Designing a helical minibinder against a Devosia DUF6950 protein

The site on this DUF6950 domain-containing protein, from an unclassified Devosia, poses a mixed chemical problem. A helix offers greasy side chains alongside charged ones, while the neighbouring strands and loops offer an aromatic ring, threonine hydroxyls and exposed backbone. A binder has to cover the nonpolar surface while leaving the polar groups with partners. All structures and binding outcomes here come from computation, not from measurement.

The target, possibly one domain of a larger protein: MQRKLIEFLHASAGRRFVLGQNDCCLLMADWWKAVHGVDPVPEWRGAYRTEAEKHALIEREGGLPAFINRLADAVGAKPTDSPAMGDIGIIDHNGVPYGAICTGTAGPAKCWAVRSETGIAFVTAPTVIAAWSIHE

The 72-residue starting binder: MSIQEELEKLKKQVEEGVVSKEIIDELESLQKKLIEEVVEADNADRKKKEKIYDKLNDEIQSAMAIVKERLN

At the outset, the binder's helix 2 lies mainly against the target helix bearing I6, L9 and H10. Its helix 3 meets the target's strands and loops around T105, I120, F122 and T124. Each variant makes one replacement in the current lead, initially this starting design, and is compared with it.

The first variant, E50→D in helix 3, is predicted to bind more weakly. The glutamate lies against target F122 and hydrogen-bonds to T124. Aspartate keeps the charge but is a methylene shorter, so reach may matter. The variant has no reliably modelled pose, which leaves its contacts unknown, and it is set aside.

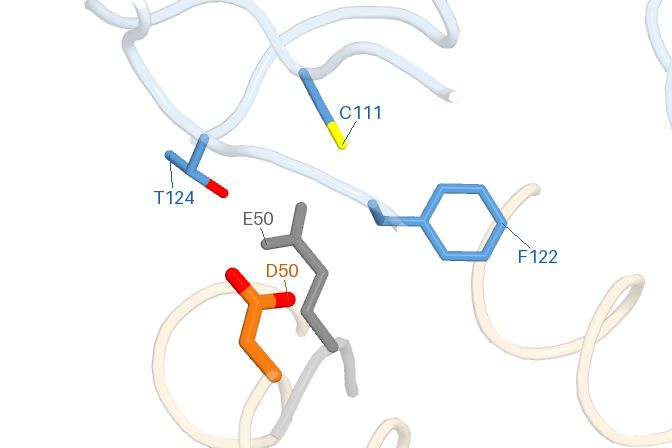
E50→D laid onto the earlier design's pose near target C111, F122 and T124, with the old side chain gray, the new one orange and target residues blue. Dashes in these pictures mark polar contacts in a single prediction; the text goes by what most predictions agree on, which may be fewer bonds.

With N57→I, further along helix 3, computed binding goes down sharply. The asparagine only grazes target I120. Isoleucine might seem a natural partner for another isoleucine, but the model cannot place this variant with confidence, and so faint an original contact does not explain the loss. N57 stays.

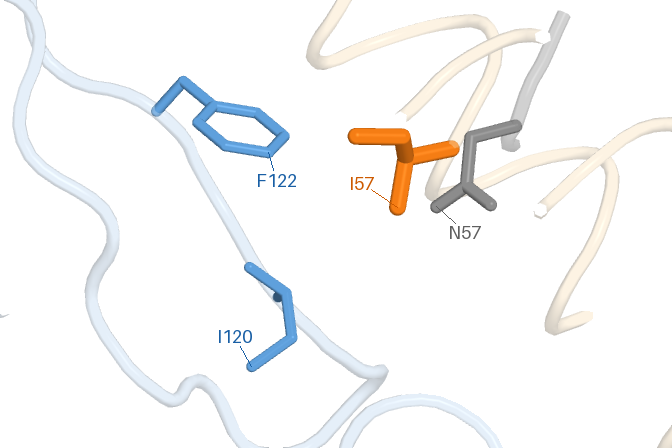
N57→I beside target I120 and F122.

Q31→R in helix 2 gives a predicted gain. The glutamine only brushes target H10 and A13, whereas arginine settles against A13, probably helped by its longer aliphatic stem. Elsewhere, binder Q61 gains a hydrogen bond to the backbone of target T118. Binder E28 loses its backbone hydrogen bond to H10, and binder R46 lets go of A106 and the T103 backbone, so the benefit may not be purely local. This variant becomes the current lead.

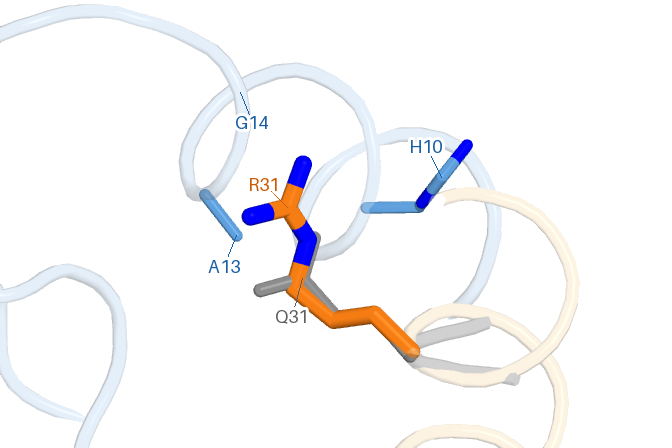
Q31→R beside target H10, A13 and G14.

At the same position, R31→Y is far inferior by the score. The arginine's contact with target A13 gives way to an uncertain binding arrangement. A rigid ring may fit poorly where flexible glutamine and arginine are both accommodated, though no trustworthy contacts confirm this. R31 is kept.

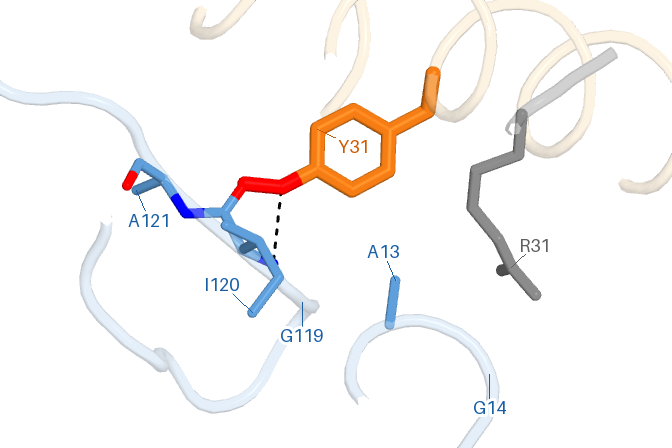
R31→Y with target A13, G14, G119, I120 and A121.

Computed binding goes up with K47→L in helix 3. The lysine makes only glancing contact with target A106 and T124, while leucine rests against T124. Threonine carries a methyl group as well as a hydroxyl, and a compact nonpolar side chain plausibly covers it better than a mobile, charged one. L47 joins R31 in the current lead.

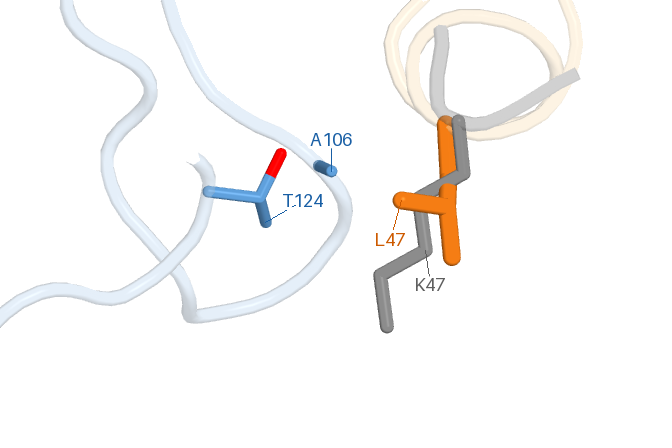
K47→L near target A106 and T124.

E40→W, in helix 2, brings a large predicted loss. In the current lead, the glutamate lies against target Q2 and I6 and forms a salt bridge with R3. Tryptophan keeps Q2 and I6 but cannot form the bridge, and binder R46 shifts its packing from target T105 to A106. The missing charge or the bulky ring could be responsible, and this variant alone cannot separate them. It is dropped.

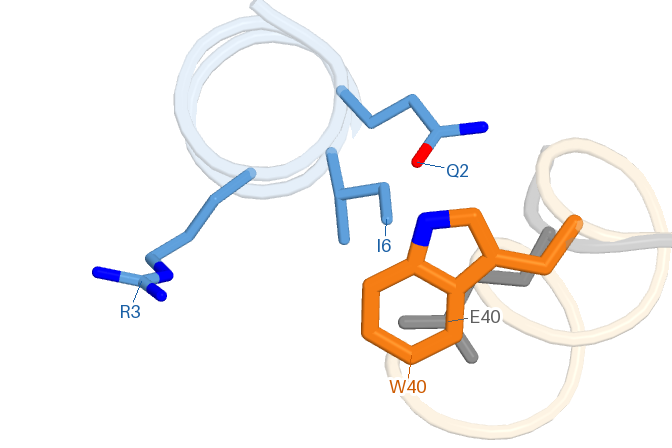
E40→W beside target Q2, R3 and I6.

The L47→F variant is predicted to bind more weakly. Leucine's contact with target T124 dwindles to a graze with phenylalanine, although binder R46 recovers its hydrogen bond to the T103 backbone. Both lysine and phenylalanine sit loosely here, which suggests that shape matters as well as hydrophobicity. Leucine remains.

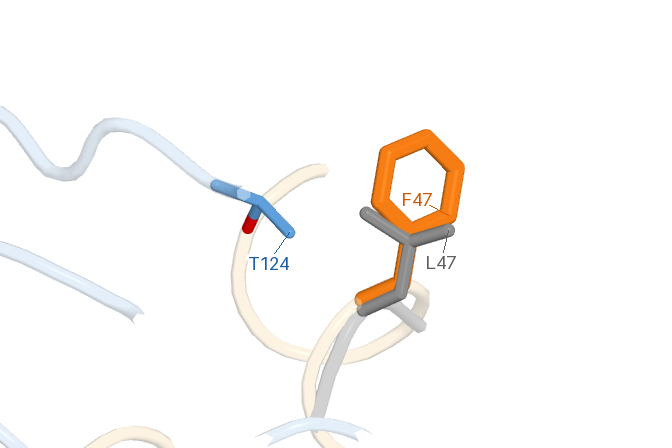
L47→F next to target T124.

Y53→H in helix 3 is inferior by the score. The tyrosine lies against target I120 and F122 and hydrogen-bonds to the I120 backbone. Histidine retains only the F122 contact. Its ring can form hydrogen bonds, but is probably too short to reach where the tyrosine hydroxyl does. The current lead is unchanged.

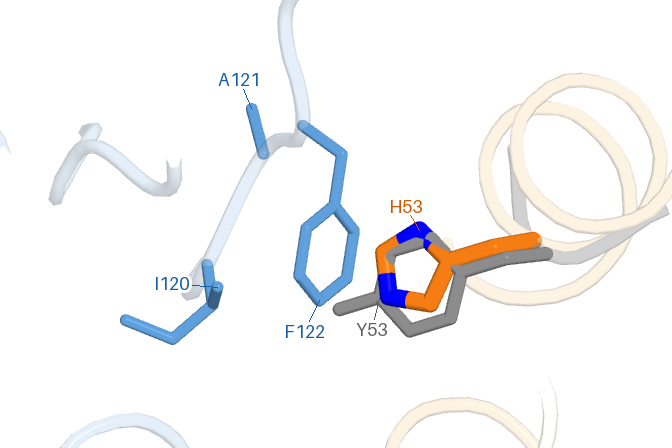
Y53→H with target I120, A121 and F122.

For E40→Y, computed binding goes down. Tyrosine preserves the contacts with target Q2 and I6 and trades the R3 salt bridge for a hydrogen bond, while binder R46 again loses its packing against T105. The penalty is milder than with tryptophan, perhaps because the ring is smaller or because it still engages R3. E40 is retained.

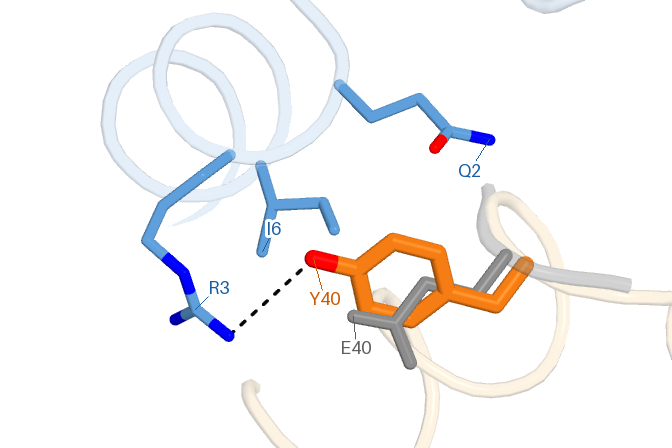
E40→Y beside target Q2, R3 and I6.

E50→D, now made in the lead carrying R31 and L47, is again a predicted loss. This time the contacts can be read: aspartate keeps the hydrogen bond to target T124 but loses F122. Binder V39 picks up F122, yet binder E40 slips from Q2, N43 loses packing against T105, and R46 loses its bond to the T105 backbone. Glutamate's extra methylene appears to let it serve T124 and F122 together without disturbing its neighbours, and it stays.

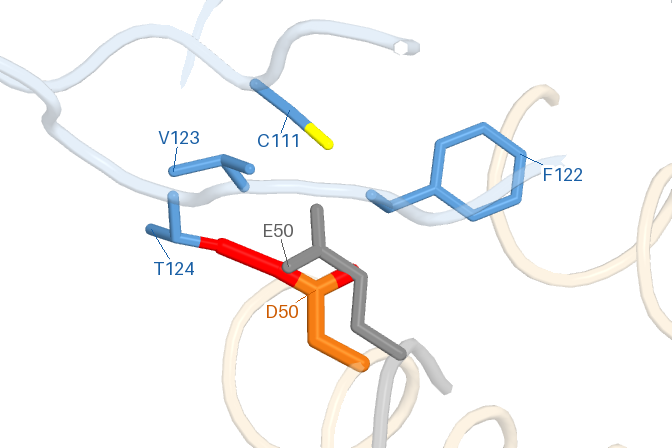
E50→D with target C111, F122, V123 and T124.

The E36→P variant, altered within helix 2, is predicted to bind much more weakly. The glutamate forms a salt bridge with target R3 and lies against I6. Proline touches I6 and H10, but has neither a charge nor the amide hydrogen that a helix needs. Along the same helix, R31 loses target A13, K32 loses its salt bridge with E7, and I35 loses I6, a pattern that suggests distortion. New contacts from binder V39 and R46 do not compensate, and the replacement is discarded.

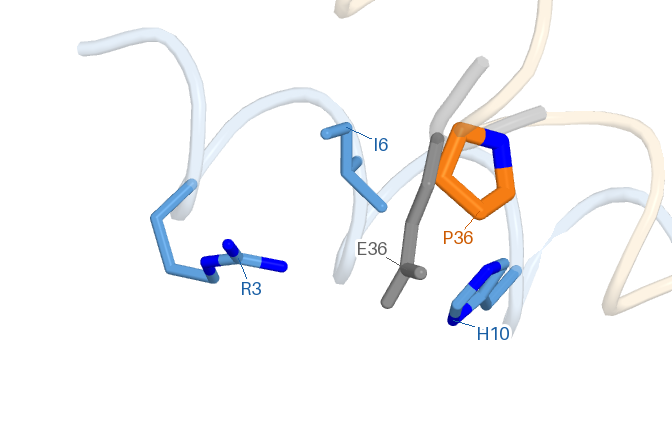
E36→P near target R3, I6 and H10.

K32→W, also in helix 2, sends computed binding far down. Lysine suits this spot, pairing its charge with target E7 while lying against H10. Tryptophan removes the charge and adds bulk, and either could matter, since the variant's placement is too uncertain to interpret. K32 is kept.

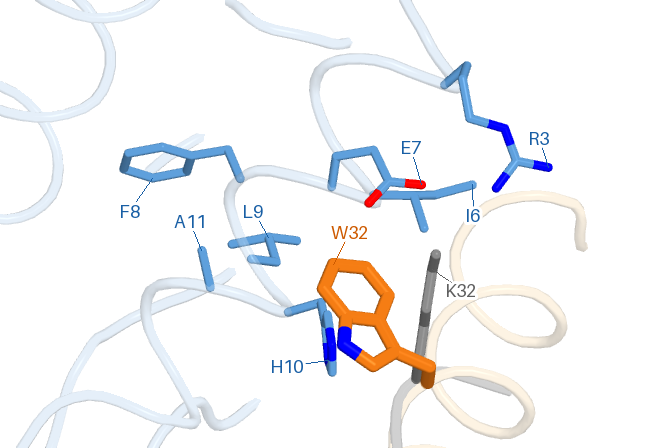
K32→W laid onto the earlier design's pose, with target R3, I6, E7, F8, L9, H10 and A11.

A large predicted loss follows Y53→S. Serine loses both the packing and the backbone hydrogen bond at target I120, and hardly reaches F122. Elsewhere, binder V39 gains target Q2 and binder R46 loses packing against T105. Serine fares worse than histidine, so a hydroxyl seems of little use without a ring to carry it outward and cover F122. Tyrosine stays.

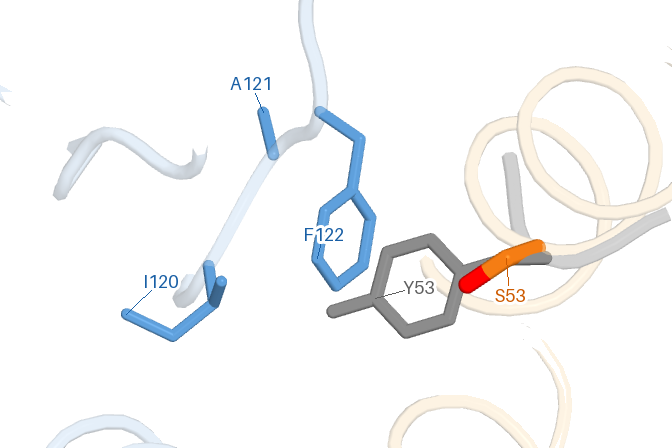
Y53→S with target I120, A121 and F122.

D54→N in helix 3 is superior by the score. The aspartate has no lasting contact with the target, but asparagine hydrogen-bonds to the backbone of F122. The two are nearly the same size, and the likely difference is that a neutral amide can donate a hydrogen bond and is easier to bury than a carboxylate. Binder E50 also gains contact with target C111, while binder R46 loses packing against T105. N54 is carried into the current lead.

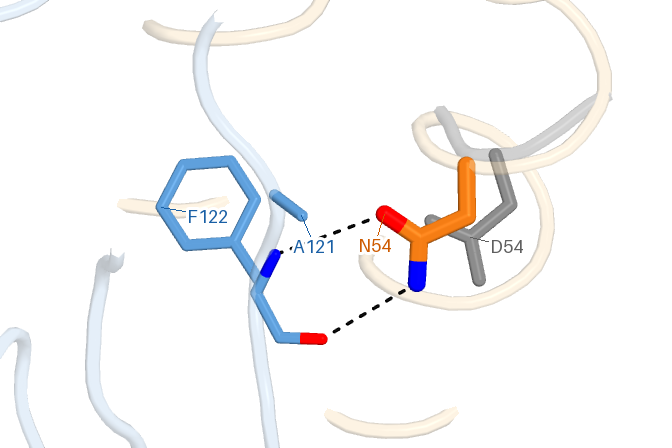
D54→N beside target A121 and F122.

V39→L in helix 2 leaves computed binding about the same. Valine touches target I6 and M85. Leucine keeps both, reaches L5, L9, T103 and F122, and makes a backbone hydrogen bond to Q2. However, binder E40 loses Q2 and binder R46 loses G104. These losses may offset the fuller packing, a reminder that more contacts need not improve a design. V39 remains.

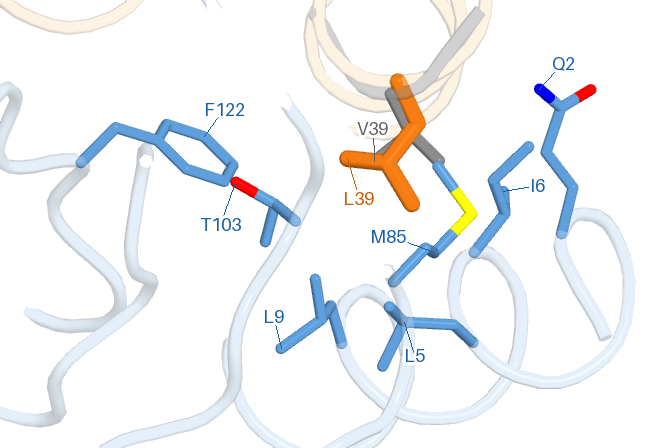
V39→L among target Q2, L5, I6, L9, M85, T103 and F122.

With Y53→F, the binder is predicted to bind more weakly. Phenylalanine still lies against target F122, but both the hydrogen bond and the packing at I120 disappear. Only the hydroxyl has been removed, so it probably holds the ring against I120 as well as bonding to the backbone. Together with histidine and serine, this argues for keeping both parts of the tyrosine, and Y53 stays.

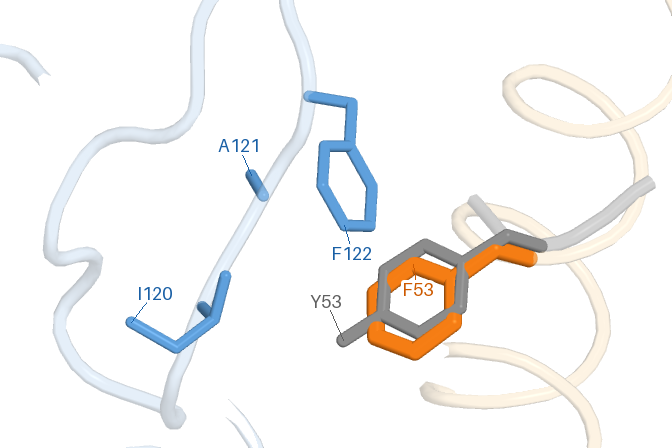
Y53→F with target I120, A121 and F122.

E40→L is essentially level by the score. Leucine keeps target Q2 and I6 and gives up the R3 salt bridge, while binder V39 gains contact with Q2. The bridge therefore looks dispensable, and the earlier losses with tryptophan and tyrosine more likely reflect their bulky rings. With no clear advantage for leucine, E40 is retained.

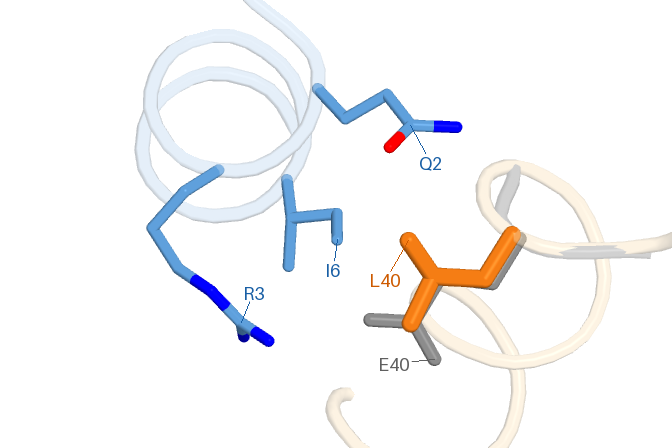
E40→L beside target Q2, R3 and I6.

The best design overall carries Q31→R, K47→L and D54→N. It is predicted to bind much more tightly than the starting design, and its interface is modelled with confidence.

Its sequence: MSIQEELEKLKKQVEEGVVSKEIIDELESLRKKLIEEVVEADNADRLKKEKIYNKLNDEIQSAMAIVKERLN

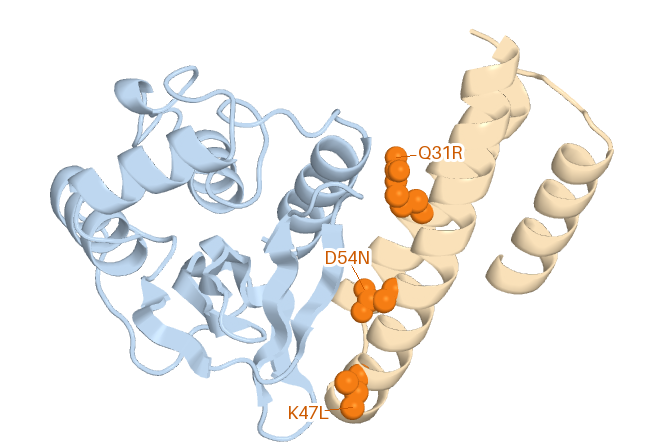
The final complex, with the target pale blue, the binder pale orange and the side chains that differ from the start shown as orange spheres.

Against the target's helix, the predictions favor an unbroken binder helix with an aliphatic core and charged flanks. Binder I35 and V39 cover target I6, L9, H10 and M85, and V38 meets F122. Binder K32 pairs with target E7, E36 pairs with R3, and R31 lies against A13. Position 39 accepts valine or leucine, and position 40 accepts glutamate or leucine. Large aromatics at 31, 32 and 40, and proline at 36, are disfavored.

Along the strands and loops, the predictions favor side chains with the right reach and hydrogen-bonding groups. Binder N43 and R46, never varied here, engage the target from G104 to G107. Target T124 is best served by leucine at 47 and glutamate at 50, the latter long enough to touch F122 too. Tyrosine at 53 and asparagine at 54 bond to the backbone of target I120 and F122. The changes to avoid on this side are shortening E50, stripping Y53 of its ring or hydroxyl, and placing phenylalanine at 47 or isoleucine at 57.